The target was the ferrous iron transporter FeoA-like domain-containing protein from Phocaeicola sartorii.

Target sequence: MKETNVKRRLSGGASPVPLSSLSVGEEAEIVGISRQCTGPQRRRLLDFGIVPGKKIKAVLQSAFGDTIGYFILGTVVGLRKEQAGLVFIKRDHE

Starting nanobody, numbered sequentially along the chain: QVQLQESGGGLVQAGGSLRLSCAKSGRLSSGYSMGWFRQAPGKEREFVAAIRWSGGSTNYADSVKGRFTILRDKGMNTAYLQMNSLEPEDTAVYYCAAEHFDVVRRRFVTFWGQGTQVTVSS

The predicted pose of the binder on its target:
Amino acid sequence: MKETNVKRRLSGGASPVPLSSLSVGEEAEIVGISRQCTGPQRRRLLDFGIVPGKKIKAVLQSAFGDTIGYFILGTVVGLRKEQAGLVFIKRDHE
Amino acid sequence: QVQLQESGGGLVQAGGSLRLSCAKSGRLSSGYSMGWFRQAPGKEREFVAAIRWSGGSTNYADSVKGRFTILRDKGMNTAYLQMNSLEPEDTAVYYCAAEHFDVVRRRFVTFWGQGTQVTVSS
Repeated sequence: MKETNVKRRLSGGASPVPLSSLSVGEEAEIVGISRQCTGPQRRRLLDFGIVPGKKIKAVLQSAFGDTIGYFILGTVVGLRKEQAGLVFIKRDHE
Repeated sequence: QVQLQESGGGLVQAGGSLRLSCAKSGRLSSGYSMGWFRQAPGKEREFVAAIRWSGGSTNYADSVKGRFTILRDKGMNTAYLQMNSLEPEDTAVYYCAAEHFDVVRRRFVTFWGQGTQVTVSS
């Protein structure tokens, strides 16, 4: 897709990136859940508190490297990288 | 307590095949995975293959794709690593692992086998 709309949207603030890009020790703000994520999978993410405006921190990584533990709303939830890739975040000013 | 019993290692010529087995005793929640890592002398332990126990989905290191196949037998609580077209660079100690996320302790818990030597001669 060509960037034909407004380049101004790309010059300010952090562009959304997948939650799966967050390294252990880093924190970010949730922007939303991908529209590709529907049904029970989407509901489960929402039940964990994965909603716009909430803070989320990567705190653990599995030995197989396929699952990351995230701290959100006072608890740690494990998400596979594929699931985390359906959640979008923004980092503070970068 | 979870224990992993490995078997099937040995000496094989290049181009040959071996099958590793890893039998799990003890209970884990259904959300665990089993797999193998390997460590050659002087190198760090590296991922080889894993299988999610309930769903059966698999993942492989690029260096073994197309040559190794991970399988599970849920009835026997055993994972297998079929290693074909073996190369000298596959020589290593192979460690079976089982891993789950402990929701009470809020951490990953990994159980390791003792390791089995695989030696591929040219």

All structures and changes in binding were predicted by computation, and none was checked by measurement.

## Step 1: S33F/R52K/F108L

In the starting nanobody, the first baseline, S33 in CDR1 touched target F64, R52 in CDR2 lay against target R80, and F108 in CDR3 covered target L60, Q61, S62, T67 and I68. With S33F/R52K/F108L, predicted binding deteriorated, and the mutations were discarded. The variant could not be placed reliably on the target, and no single mutation could be blamed.

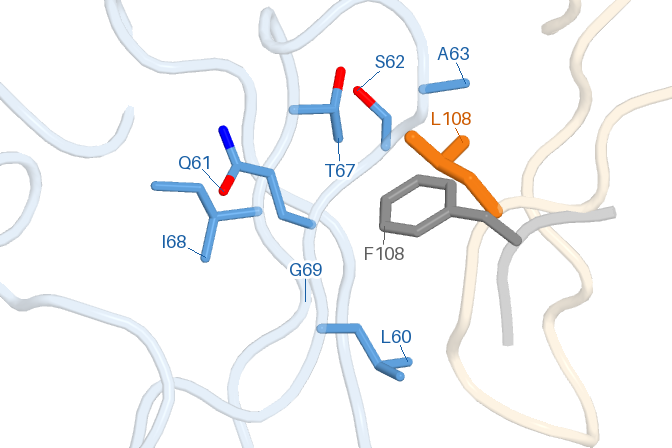
F108L overlaid on the baseline pose near target L60 to A63 and T67 to G69, with the old side chain gray, the new one orange and target residues blue. These views use one predicted model apiece and draw its polar contacts as dashes; the discussion ignores those that don't recur across predictions.

## Step 2: G31D/Y32F/R52S

G31 and Y32 in CDR1 had no lasting contacts, while R52 held its positive charge close to target R80. The G31D/Y32F/R52S mutant was expected to bind more avidly than the baseline and replaced it.

D31 formed a salt bridge with target R80, the F32 backbone hydrogen-bonded to that arginine, and S52 rested against it. Elsewhere, binder S57 gained a hydrogen bond to target E82, binder E99 gained one to the target F64 backbone, and binder F101 reached target G78. Exchanging repulsion for attraction around the arginine probably helped, although the mutations were not tested separately.

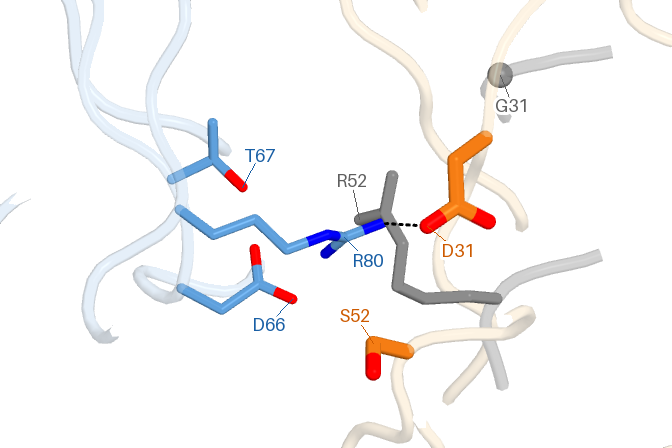
R52S and G31D with target D66, T67 and R80.

## Step 3: G35D/R106Q/F108L

G35 in CDR1 grazed target F64, R106 in CDR3 hydrogen-bonded to target T75, and F108 still covered the patch around target L60 and I68. G35D/R106Q/F108L was dropped, with far worse predicted binding. No dependable pose emerged to explain why, though it shared F108L with step 1.

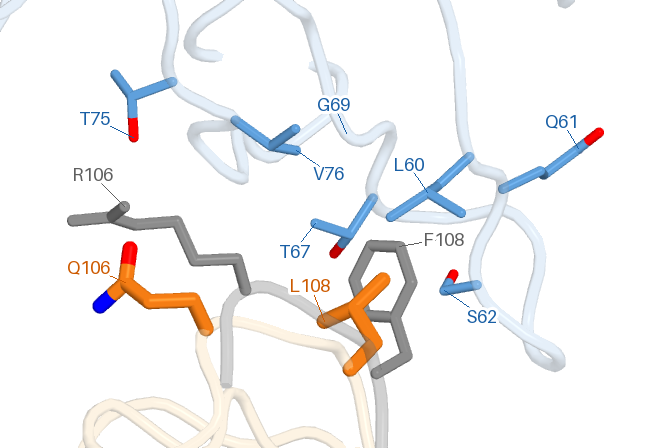
F108L and R106Q overlaid on the baseline pose near target L60 to S62, T67, T75 and V76.

## Step 4: F108L

F108L alone replaced the ring lying across target L60 to S62, T67 and I68. Predicted binding deteriorated sharply, so F108 stayed. The model no longer settled on a reliable pose. Leucine is also hydrophobic, which suggested that this patch needed the broad, flat face of phenylalanine. This mutation could have accounted for the losses in steps 1 and 3, without clearing the others made there.

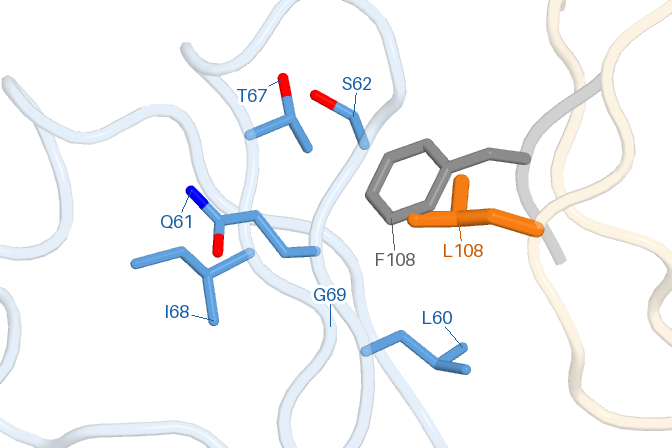
F108L with target L60 to S62 and T67 to G69.

## Step 5: S52R/S57I/N59L/E99Y

In CDR2, S52 touched target R80, S57 hydrogen-bonded to target E82, and N59 brushed target F64. E99 in CDR3 lay along target S62 to F64, hydrogen-bonding to that loop's backbone. The S52R/S57I/N59L/E99Y mutant was expected to bind far less avidly and was set aside. Its placement was uncertain, but restored repulsion with target R80 and lost hydrogen bonds were both plausible causes.

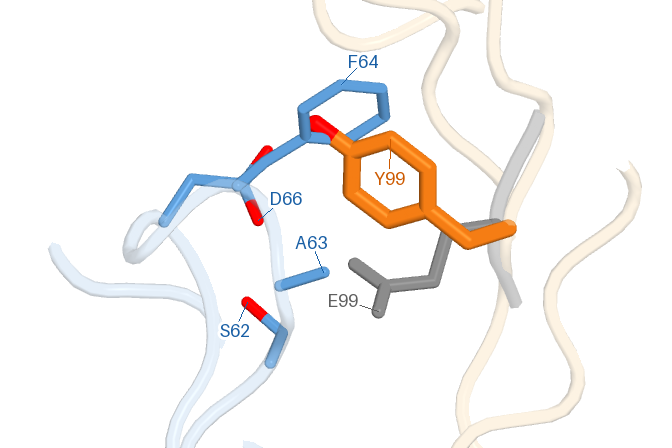
E99Y overlaid on the baseline pose near target S62, A63, F64 and D66.

## Step 6: S57T

The hydroxyl-bearing S57 hydrogen-bonded to E82 in a target helix. S57T was a keeper, predicted to bind better, and became the baseline. T57 made the same bond, so the contacts did not explain the gain. Threonine's branched side chain may have held the hydroxyl more steadily.

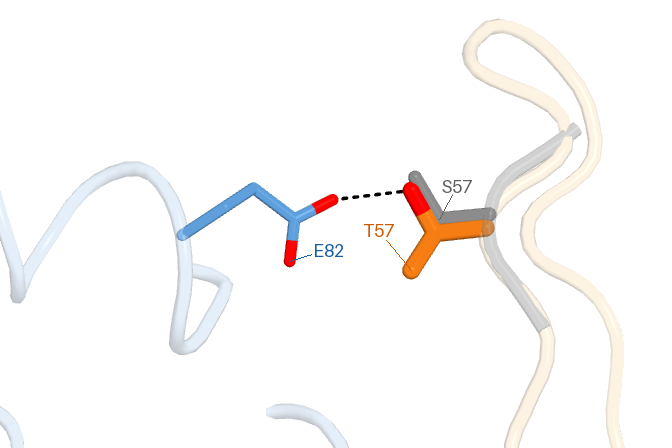
S57T with target E82.

## Step 7: G35E/S52L/A97Y/R107L

G35 lightly touched target F64, and S52 met target R80. In CDR3, A97 sat against target F64 and R107 skimmed target L60. For G35E/S52L/A97Y/R107L, modelled binding deteriorated greatly, and the baseline stood. No trustworthy pose was found. Adding both a glutamate and a tyrosine near target F64 may have crowded it, but the individual effects were unresolved.

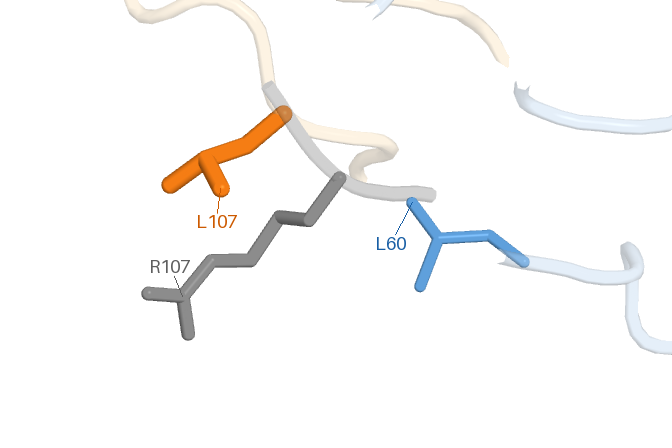
R107L overlaid on the baseline pose near target L60.

## Step 8: H100Y

H100 in CDR3 made no consistent contact with the target. The H100Y mutant was expected to bind about as well as the baseline and was not adopted. Y100 found no steady partner either, which probably explained the indifference.

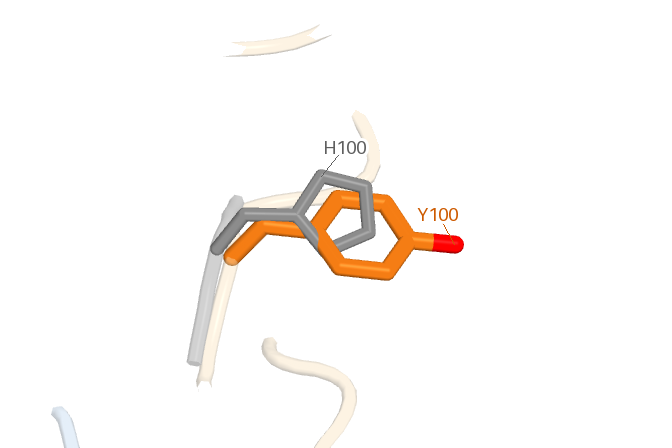
H100Y, with no target residue near enough to draw.

## Step 9: S54D/G55S/H100Y/R106Q

S54 and G55 in CDR2, like H100, had no stable contacts. R106 leaned on target T75 and hydrogen-bonded to it and to the target G74 backbone. S54D/G55S/H100Y/R106Q was kept as the new baseline, with better predicted binding.

Q106 retained the bond to target T75, and now lay against target V76 and hydrogen-bonded to its backbone. Binder S52 also gained a hydrogen bond to target R80, while D54, S55 and Y100 remained without steady partners. An amide can pair well with a strand's backbone, making Q106 a plausible contributor, though it was never tested alone.

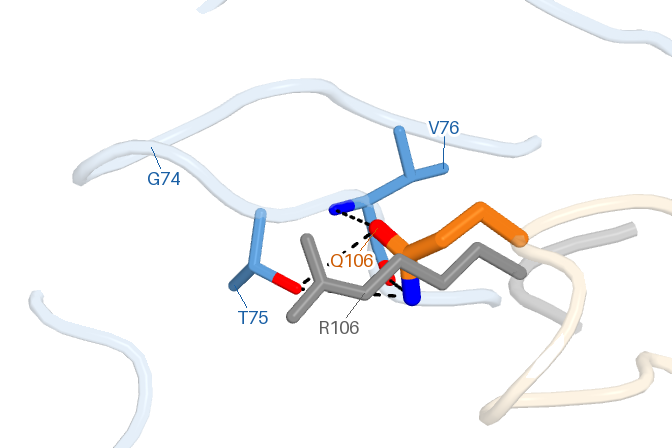
R106Q with target G74, T75 and V76.

## Step 10: A50E/S52G

A50 in CDR2 rested against target F64, and S52 hydrogen-bonded to target R80. With A50E/S52G, computed binding deteriorated steeply, and neither mutation was retained.

E50 still touched target F64 but brought a negative charge near target D66, and G52 lost contact with the target. The hydrogen bonds from binder S33 to target D66 and from binder E99 to the target F64 backbone disappeared. Although E99 no longer sat near the like charge of target D66, the new repulsion and missing bonds probably outweighed any relief.

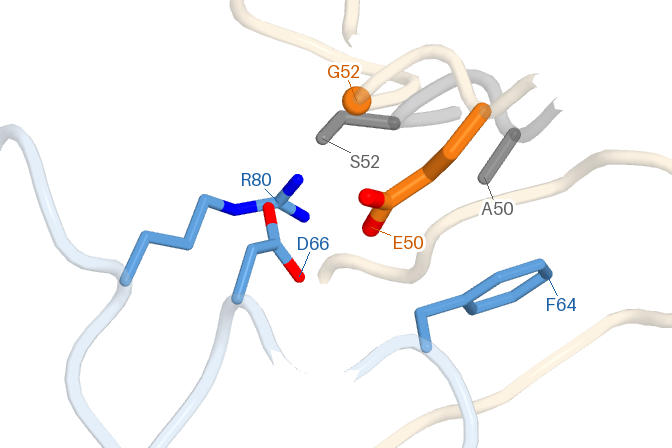
A50E and S52G with target F64, D66 and R80.

## Step 11: D31Q/S33Y/A50L

D31 held the salt bridge to target R80, S33 hydrogen-bonded to target D66 and R80, and both S33 and A50 bordered target F64. The D31Q/S33Y/A50L mutant was expected to bind much less avidly and was rejected. It had no reliable pose. Removing the charge, or adding bulk where small residues had fitted, could each have been responsible.

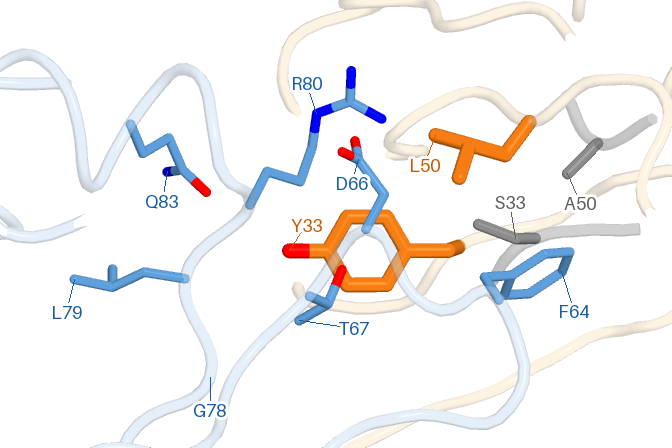
S33Y and A50L overlaid on the baseline pose near target F64, D66, T67 and G78 to R80.

## Step 12: E99N

E99 lay along target S62 to F64 and hydrogen-bonded to the backbone of target A63 and F64, despite the nearby negative charge of target D66. E99N was dropped, as its predicted binding was far worse. N99 merely touched target F64, and new packing of binder T57 against target E82 did not compensate. Asparagine was probably too short to reach the backbone.

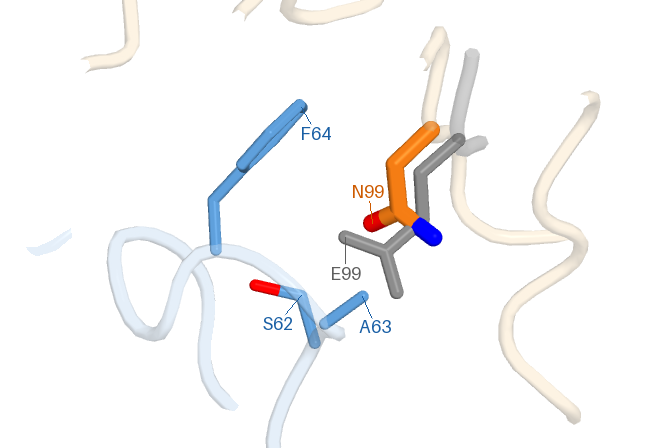
E99N with target S62, A63 and F64.

## Step 13: A50I

A50 offered only a methyl group to target F64. For A50I, predicted binding deteriorated severely, so alanine remained. I50 touched target F64 and D66, but hydrogen bonds vanished between the binder F32 backbone and target R80, binder S33 and target D66, and binder E99 and the target F64 backbone. Extra bulk probably displaced the target loop, a reading consistent with the glutamate and leucine variants at this position.

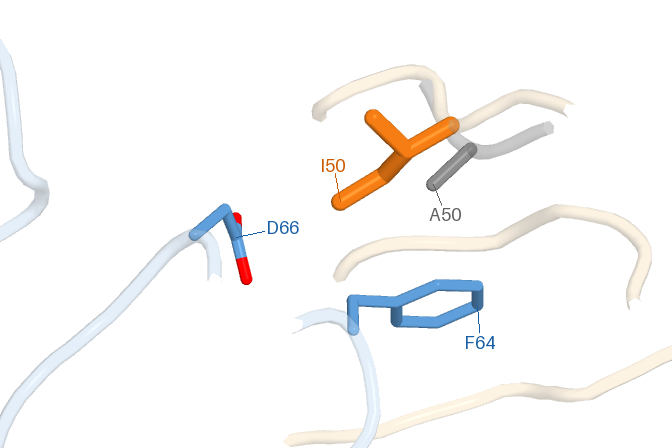
A50I with target F64 and D66.

## Step 14: G35M

G35, which has no side chain, only just reached target F64. G35M was discarded, with far weaker modelled binding. The variant could not be positioned with confidence. Glycine probably left room for the target's ring, which would also fit the losses with aspartate and glutamate here in steps 3 and 7.

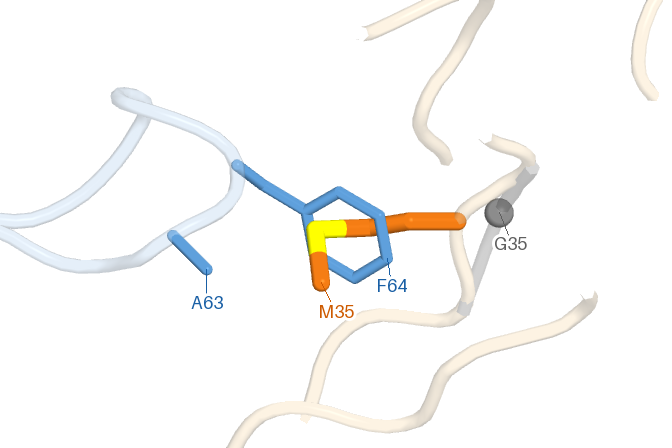
G35M overlaid on the baseline pose near target A63 and F64.

## Step 15: E99Q

E99 gripped the backbone of target A63 and F64, and E99Q kept its length while removing its charge. The mutant was expected to bind far less avidly, leaving the baseline unchanged.

Q99 kept the hydrogen bond to target A63 but lost that to target F64, whose backbone bonded to binder N59 instead. Length alone was therefore insufficient. Taken with the asparagine and tyrosine variants, this suggested that the loop favored a carboxylate, whose oxygens can both accept hydrogen bonds from backbone NH groups.

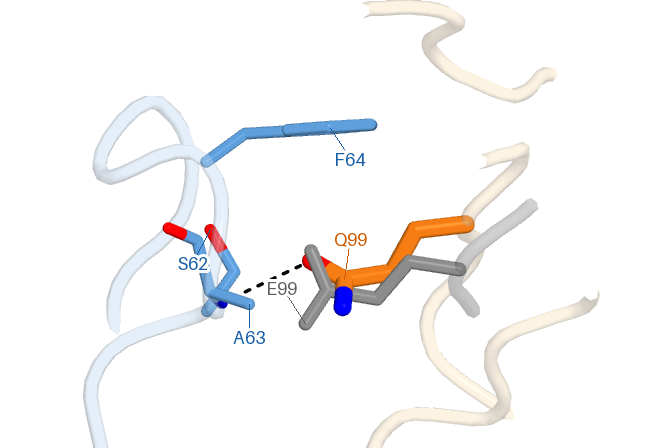
E99Q with target S62, A63 and F64.

## Step 16: T110S

T110 in CDR3 made glancing contact with target A63. T110S brought no clear predicted gain or loss and was not carried forward. S110 had no regular contact, suggesting that the original touch contributed little.

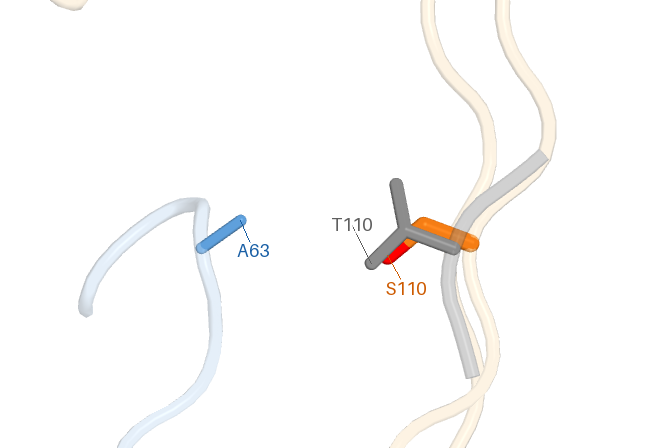
T110S with target A63.

## Step 17: A97L/V103S

A97 lay against target F64, while V103, also in CDR3, had no persistent contact. With A97L/V103S, predicted binding improved, and both mutations joined the baseline.

L97 still met target F64, and S103 had no steady partner. Leucine may have filled spare space beside the ring, although a contribution from V103S could not be excluded. The tyrosine of step 7 may have been too large, or may have been undone by the accompanying mutations.

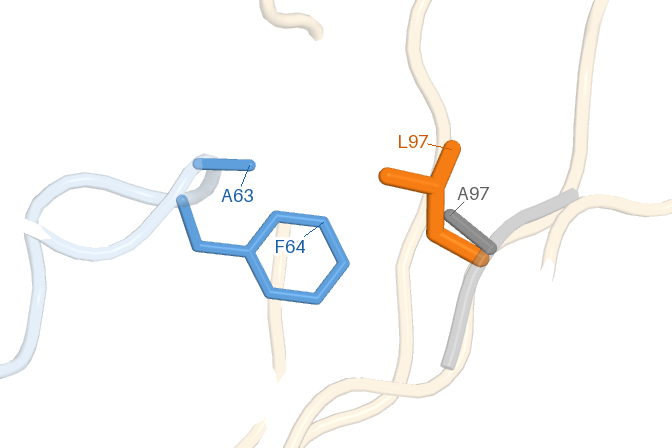
A97L with target A63 and F64.

## The final design and the target's preferences

The best design came from step 17 and carried G31D/Y32F/R52S/S54D/G55S/S57T/A97L/H100Y/V103S/R106Q. It was predicted to bind far better than the start, with a confidently modelled interface.

Final sequence: QVQLQESGGGLVQAGGSLRLSCAKSGRLSSDFSMGWFRQAPGKEREFVAAISWDSGTTNYADSVKGRFTILRDKGMNTAYLQMNSLEPEDTAVYYCLAEYFDSVRQRFVTFWGQGTQVTVSS

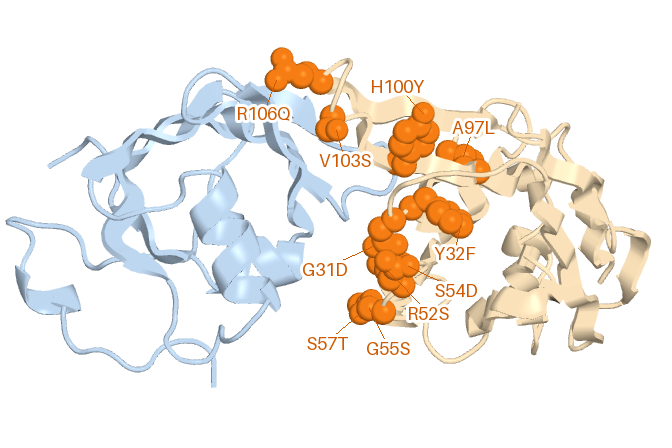
The final complex, with the target pale blue, the binder pale orange and side chains that differ from the start as orange spheres.

The predictions favored a close-fitting pocket for target F64, lined by binder framework residues F37 and F47 together with L97, with small residues kept at binder S33, G35 and A50. They favored glutamate at binder position 99 to hold that loop's backbone, even near target D66, and an aromatic ring at binder position 108 to cover the patch around target L60 and I68.

Around this core, the preferred designs met target R80 with an acidic D31 and a small, polar S52, target E82 with T57, and the strand around target V76 with F101 and Q106. On the binder, the predictions argued against a positive charge at position 52, bulk or acidic side chains at 35 and 50, neutral amides at 99, and leucine in place of the ring at 108.